Tuning a minibinder along a strand of NusA

The starting design was an 84-residue minibinder that laid its first strand alongside a strand of the target, the transcription elongation factor NusA from Thermoprotei. Every structure and binding effect described here was computed, and none was measured.

The target sequence, which may be a single domain of the protein: MKIPFCTFCVKTRVFCNKCQSLLDSGEYSMLDVDVSDALLNIATGKMEETLRNVEYVKSYEIGNLVIVVLRGIRALPRSIIQQVEYELERALNKKVKVVEKGVNVNELASQLASPARILTTSTSWLPDGTTETIVRITRGELKRLPFKPSELARILSQISGTNIRVEITK

The starting binder: GFRLVEEEVTPLTDLIRKKFQDVRTKKDGTKVINTITLVFDKNGKSVYYAAEQYVNGKLVRKFLGKNIANLDEAIAQFEKLLNQ

Predicted complex (target, then binder):
């Protein structure tokens, strides 16, 4: 399990110059410390081998939901991902959804929107080299969406680094 | 040349639609847009090919097909058909 902070700094909450700089710059927050701590606890138990090469990237908070972005979980069974979510929920006392970093926008949107189904994801490459992405969800799937469409658009944009809109279709 | 301008994924069917365009402006100001659309399944197999030519915004040629594995083949097929 790889985290952006020193293990000692996370466990003691006494930060060396490097870890303190990560927090002072705003790149990470105490949420990331809390999630890193919880992940280290999970990774030192029965899941040690399974999570050995998994990397913590970043977390985002939406009300009572924490989106945890990891790298290196694509090959892991969904049951393992659900167990990690459960253990994190216990540690954070919040709902948790784990997603894979480094997947394309369509896959990321599908992970975040689950159990809601995405109708289409369309990306256009504009002449100036920028992109425009629209994630389309049917009206009937809105009740399955774990957070508001505007929040989905915001989080997708933050994780992907691109402008993403969510469109509700008939 | 042809560049990717749109990609659309439909998760229910696992289809990926890719649209490529080549935009040219002739010396007289005539705008020619060549568009190739390729659709692939989840295994990367091509299931649909379309090529369209627009001159000053009007569709003047359209070709449909199958069994075009990649953009290079699509361009070659399009050029062949345009010379007919």
């Amino acid at each position: 399990m790889k985290i952006p902070f020193c293990t000692f700094c996370v466990k003691t909450r006494v930060f060396c110059n490097k870890c303190q700089s990560l927090l002072d710059s705003g790149e990470y927050s105490m949420l990331d410390v809390d999630v890193s701590d919880a992940l280290l606890n999970i990774a030192t138990g029965k899941m040690e081998e399974t999570l050995r090469n998994v990397e913590y990237v970043k977390s985002y908070e939406i009300g009572n939901l924490v989106i945890v972005v990891l790298r290196g979980i694509r090959a892991l069974p969904r049951s393992i991902i659900q167990q990690v979510e459960y253990e994190l929920e216990r540690a954070l006392n919040k709902k948790v959804k784990v997603v894979e970093k480094g997947v394309n926008v369509n896959e990321l949107a599908s992970q975040l929107a689950s159990p809601a189904r995405i109708l289409t994801t369309s990306t256009s490459w504009l002449p100036d080299g920028t992109t425009e992405t629209i994630v389309r969800i049917t009206r009937g799937e809105l009740k399955r969406l774990p957070f508001k469409p505007s929040e989905l658009a915001r989080i997708l944009s933050q994780i992907s680094g691109t402008n993403i809109r969510v469109e509700i279709t008939k | 040349g042809f560049r990717l301008v749109e990609e659309e994924v439909t998760p229910l069917t696992d289809l990926i639609r890719k649209k490529f365009q080549d935009v040219r402006t002739k010396k007289d100001g005539t705008k020619v847009i060549n568009t190739i659309t390729l659709v692939f399944d989840k295994n990367g197999k091509s299931v649909y090919y379309a090529a369209e030519q627009y001159v000053n915004g009007k569709l003047v040629r359209k070709f449909l097909g199958k069994n075009i594995a990649n953009l290079d083949e699509a361009i070659a097929q399009f050029e062949k058909l345009l010379n007919q």

Backbone hydrogen bonds joined binder Val5, Glu7 and Val9 to target Trp125, Thr123 and Thr121, respectively. At one end of this pairing, binder Leu4 and Glu7 rested against Trp125. Further along, binder Glu8 lay over target Thr120 and Ser122, hydrogen bonding to the serine and forming a salt bridge with target Arg136. Binder Val9 reached Asn106 on a target helix, and Thr10 touched Thr120. Just beyond the binder's strand, Pro11 sat in a loop against target Ile118.

Each candidate added mutations to the current lead, initially this design, and was compared with it.

Introducing Leu4Phe brought a large decline in predicted binding. Leucine had rested against target Trp125, but with phenylalanine the binder could not be placed reliably. Two aromatic rings can stack well, though perhaps this spot could not accommodate a larger, more rigid side chain. Leu4 stayed.

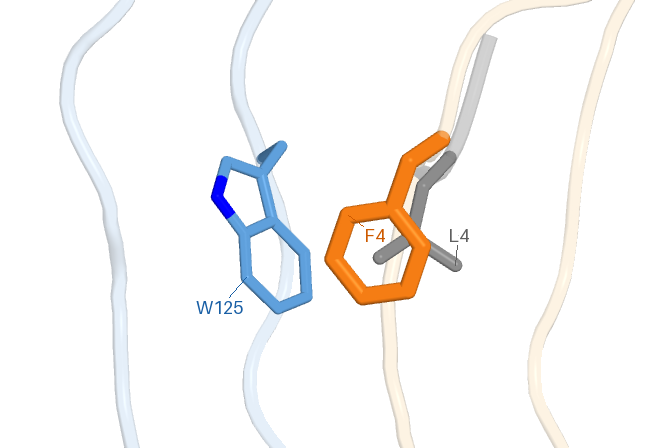
Leu4Phe near target Trp125, overlaid on the earlier design's pose, with the old side chain gray, the new one orange and target residues blue. Throughout, dashed lines are the polar contacts of just the one model drawn; some don't hold up in repeat predictions, and the text doesn't count them.

Here's what Glu8Gly with Pro11Ile did to the binder: it left predicted affinity about the same. Glycine gave up the salt bridge to target Arg136 and the hydrogen bond to Ser122, only grazing the target strand. Isoleucine kept the Ile118 contact and, having the backbone NH that proline lacks, added a backbone hydrogen bond with target Leu119. Meanwhile, binder Glu6 picked up contacts with Ser122 and Ser124, including a hydrogen bond to the former, and Val9 lost touch with Asn106. Gains and losses may have cancelled, and neither mutation was kept.

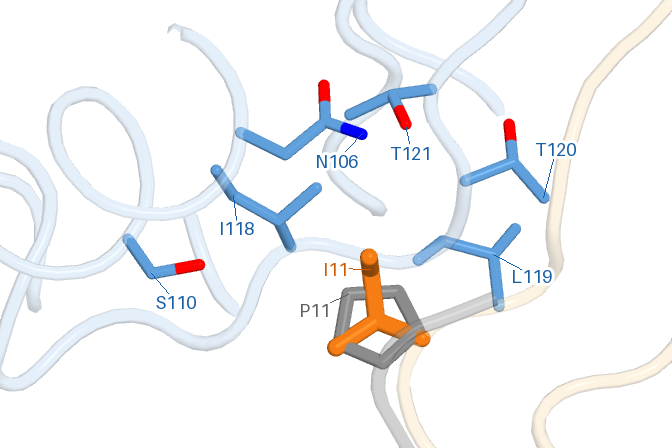
Pro11Ile with target Ile118, Leu119, Thr120 and Thr121.

Binding was evaluated for Pro11Tyr, which helped in the prediction. Proline had contacted only target Ile118. Tyrosine kept that contact, made the backbone bond with Leu119, and also lay against Thr120, Thr121 and the helix residues Asn106 and Ser110. It hydrogen bonded to Thr121 and to the backbone of Asn106 as well. A broad ring tipped with a hydroxyl seemed well suited to bridging the target's strand and helix, covering surface while satisfying polar groups. This candidate became the current lead.

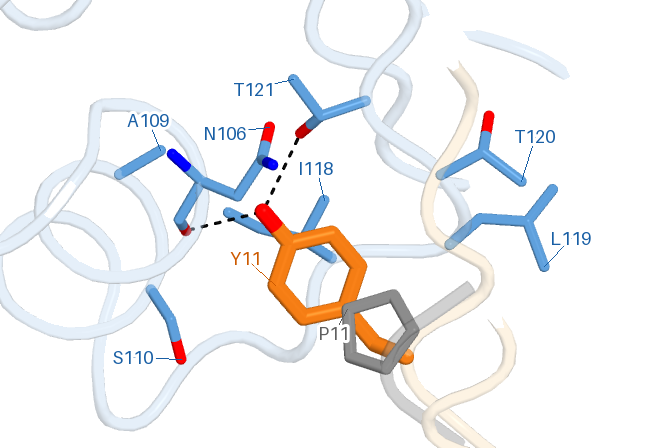
Pro11Tyr with target Asn106, Ser110, Ile118, Leu119 and Thr121.

With Val5Asp came a steep fall in modelled binding. Valine had paired its backbone with target Trp125, whereas the aspartate variant had no dependable bound position. A backbone bond needs no particular side chain, but it does need the right local shape. Valine favors strands and aspartate much less so, which may have unsettled the pairing. The mutation was dropped.

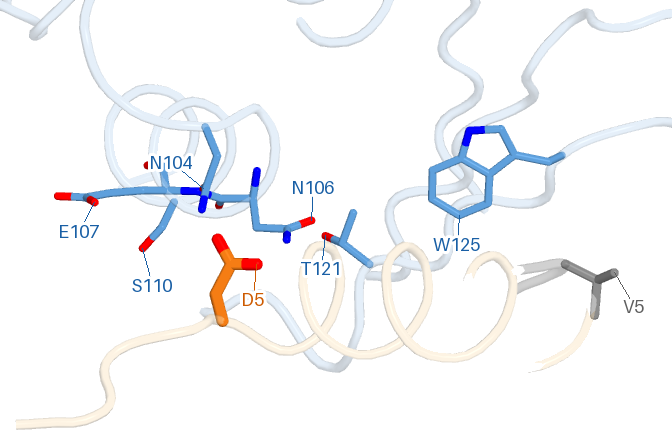
Val5Asp overlaid on the earlier design's pose, with target Trp125, Asn106 and Glu107 among the residues drawn.

Glu8Val left expected affinity essentially unchanged. Valine still touched target Ser122 but lost the hydrogen bond to it, the Thr120 contact and the Arg136 salt bridge. Binder Val9 again slipped away from Asn106. The salt bridge apparently added little, as is common when water competes for exposed charges, or else valine's preference for strands made up the loss. The current lead kept Glu8.

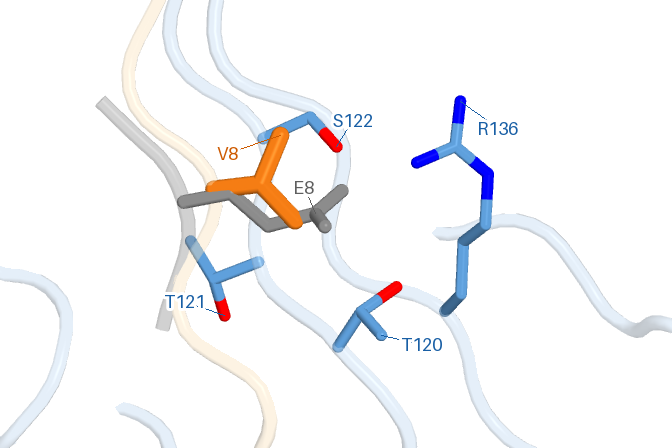
Glu8Val with target Thr120, Ser122 and Arg136.

The next candidate carried Val9Leu, which improved computed binding. Like valine, leucine touched target Asn106 and made a backbone hydrogen bond with Thr121, so the contacts alone did not explain the gain. Its longer side chain may have fitted more snugly against the helix. The current lead now held both Leu9 and Tyr11.

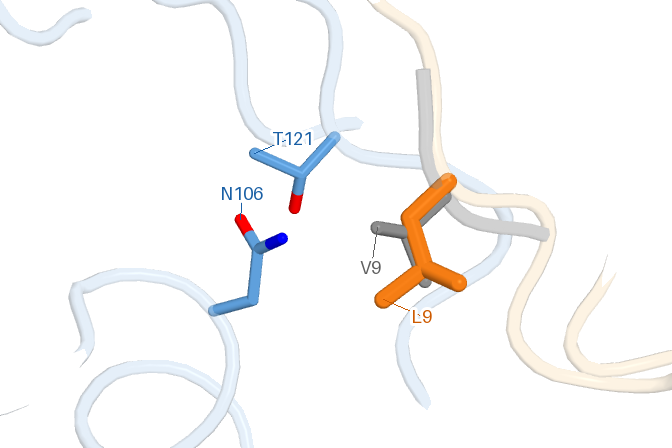
Val9Leu with target Asn106 and Thr121.

Introducing Leu4Phe together with Tyr11Asp produced a large drop in predicted binding. These replaced the leucine beside target Trp125 and the tyrosine spanning strand and helix, and no trustworthy arrangement of the complex emerged. Aspartate is too short to cover the surface that tyrosine did. Still, Leu4Phe had been very damaging alone in an earlier design, so the aspartate's share was unclear. Both were discarded.

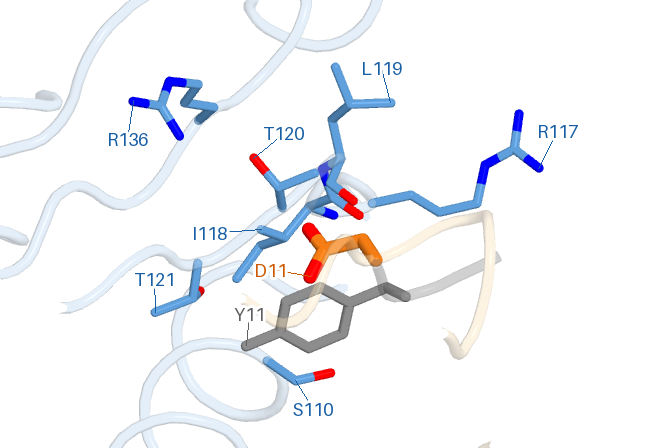
Tyr11Asp overlaid on the earlier design's pose, with target Ser110, Ile118, Leu119 and Thr121.

Glu7Asp combined with Tyr11Pro lowered modelled affinity sharply. Glu7 had paired with target Thr123 and leaned on Trp125, while Tyr11 had bonded to Asn106, Leu119 and Thr121. The variant's placement was too uncertain to read contacts from. Proline has neither tyrosine's hydroxyl nor its backbone NH, and aspartate is shorter and less comfortable in a strand than glutamate, so both could have contributed. Neither was carried forward.

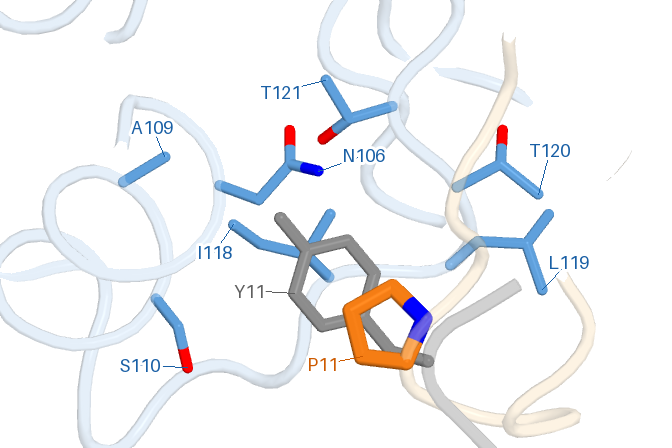
Tyr11Pro overlaid on the earlier design's pose, with target Asn106, Ile118, Leu119 and Thr121.

Binding was evaluated for Glu8Gln with Tyr11Asp, a pair that hurt it badly in the prediction. Once more, the binder found no convincing position. Glutamine removed the charge that had paired with target Arg136, but valine had done that earlier at little cost. Suspicion therefore fell mainly on swapping the tyrosine ring for a small, charged group, although Tyr11Asp was never tried alone. The current lead stood.

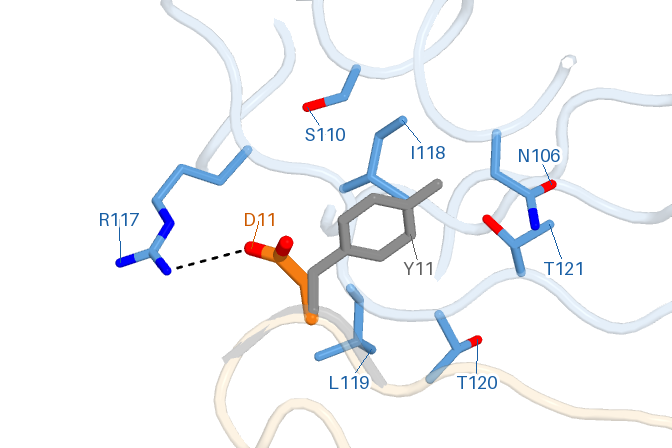
Tyr11Asp with target Asn106, Ser110, Ile118 and Thr121.

Pairing Glu6Phe with Leu64Ala gave an improvement in predicted binding. Glu6 had only brushed the target strand from Ser122 to Trp125, whereas phenylalanine settled against Ser122. Binder Glu8 lost its hydrogen bond to that serine. Position 64, on the binder's fifth strand, had no lasting contact with the target before or after. The ring covering the small serine offered a plausible explanation, but the alanine could have acted through the binder's fold, and no candidate separated them. Both joined the current lead.

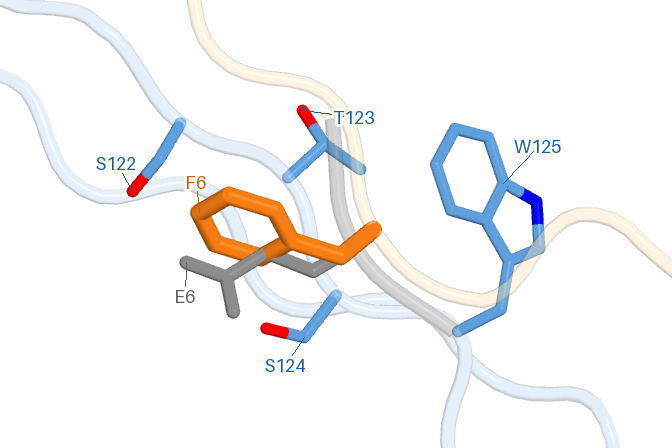
Glu6Phe with the target strand from Ser122 to Trp125.

Here's what Leu4Ile with Ile68Leu did: it kept expected affinity roughly level. Isoleucine met target Trp125 as leucine had, suggesting that an aliphatic side chain of the same size served equally well. Position 68, in a binder loop, made no sustained target contact with either residue. The bond between binder Glu8 and target Ser122 returned without evident benefit, and the mutations were not adopted.

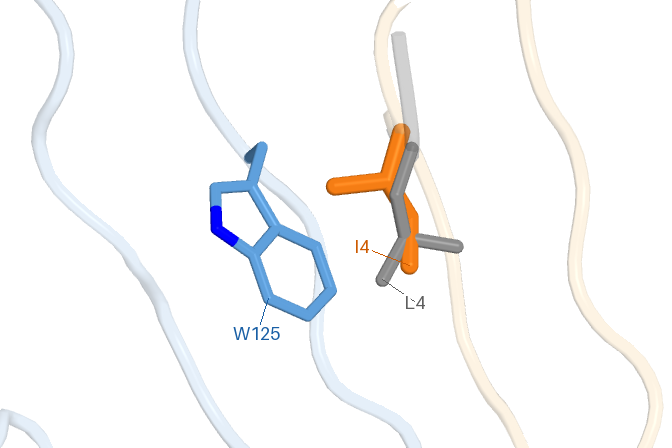
Leu4Ile beside target Trp125.

The following candidate had Ala51Leu, which weakened computed binding. Neither residue at this position, on the binder's fourth strand, had a steady hold on the target, and the only interface change was the return of the Glu8 bond to Ser122. The contacts did not account for the decline, though the larger side chain might have crowded the binder's own fold. Ala51 remained.

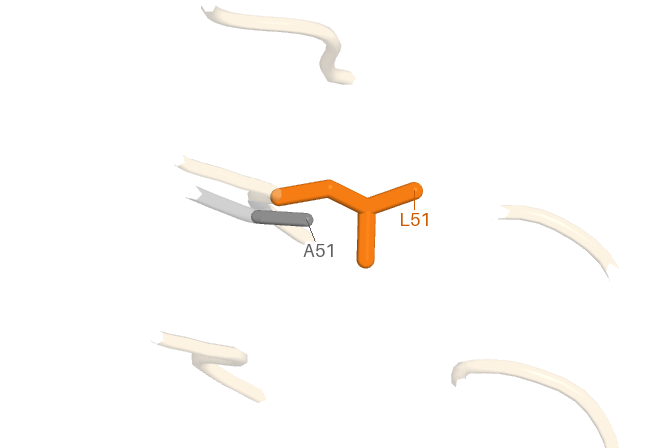
Ala51Leu, with no target residue close enough to be drawn.

Introducing Tyr11Pro alone led to a decline in predicted binding. Proline retained just the contact with target Ile118, giving up the rest of tyrosine's footprint and its hydrogen bonds to Asn106, Leu119 and Thr121. Binder Glu8 regained its bond to Ser122, which did not compensate. This reversal supported the value of Tyr11, which was kept. The drop was milder than when Glu7Asp had accompanied it, hinting that the aspartate had done harm too, though in a different lead.

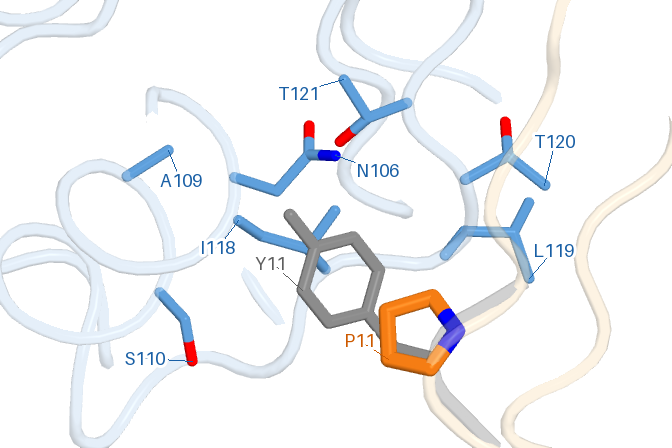
Tyr11Pro with target Asn106, Ser110, Ile118, Leu119 and Thr121.

Glu7His with Tyr11Leu cut modelled affinity severely. Histidine preserved the backbone pairing with target Thr123 and the contact with Trp125, and binder Glu8 again bonded to Ser122. Leucine kept the Ile118 contact and the Leu119 backbone bond but lost the helix, Thr120 and Thr121. That suggested a hydrophobic side chain and a backbone bond could not stand in for tyrosine, although histidine may have carried a cost that its contacts did not show. Both were set aside.

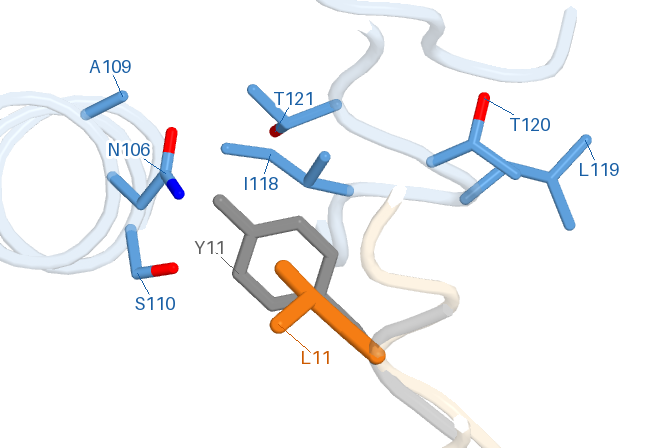
Tyr11Leu with target Asn106, Ser110, Ile118, Leu119 and Thr121.

Binding was evaluated for Leu4Ile with Leu12Asp, which neither helped nor hurt appreciably in the prediction. Isoleucine again rested on target Trp125. Binder position 12, despite following Tyr11 in the loop, had no persistent target contact as leucine or aspartate, which probably explains why a charge was tolerated. The current lead did not change.

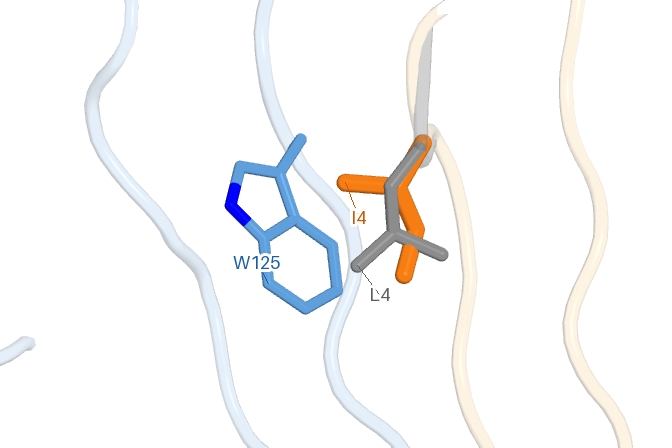
Leu4Ile next to target Trp125.

The best design overall carried Glu6Phe, Val9Leu, Pro11Tyr and Leu64Ala. It was predicted to bind far better than the start, with a confidently modelled interface.

Its sequence: GFRLVFEELTYLTDLIRKKFQDVRTKKDGTKVINTITLVFDKNGKSVYYAAEQYVNGKLVRKFAGKNIANLDEAIAQFEKLLNQ

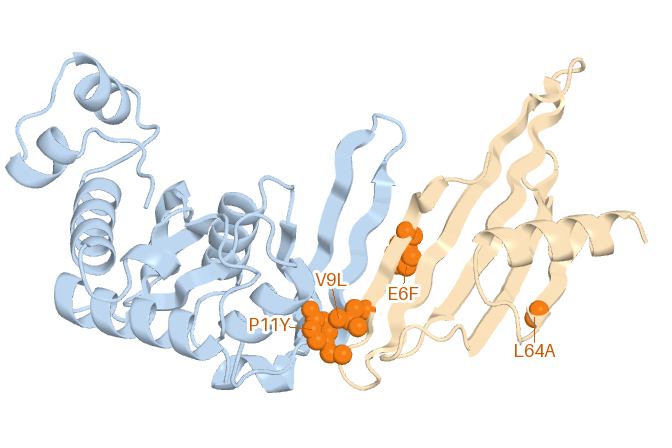
The whole final complex, with the target pale blue, the binder pale orange and side chains that differ from the start shown as orange spheres.

For this target, the predictions favored a binder strand paired through positions 5, 7 and 9 with NusA's Trp125, Thr123 and Thr121, followed by tyrosine at position 11. That tyrosine extended the backbone pairing to Leu119 and reached across to the helix, with both its ring and its hydrogen bonding likely mattering. Position 9 did better with leucine than valine against Asn106, and position 4 accepted leucine or isoleucine beside Trp125. Valine at 5, glutamate at 7 and threonine at 10 were retained, the last untested. Phenylalanine at 6 over Ser122 was favored, with the credit shared with Ala64. Position 8 was forgiving, and its salt bridge to Arg136 appeared dispensable.

The predictions argued against phenylalanine at 4, aspartate at 5, proline in place of Tyr11 and, away from the interface, leucine at 51. Aspartate or leucine at 11 and aspartate or histidine at 7 also looked best avoided, though they were only seen alongside other mutations.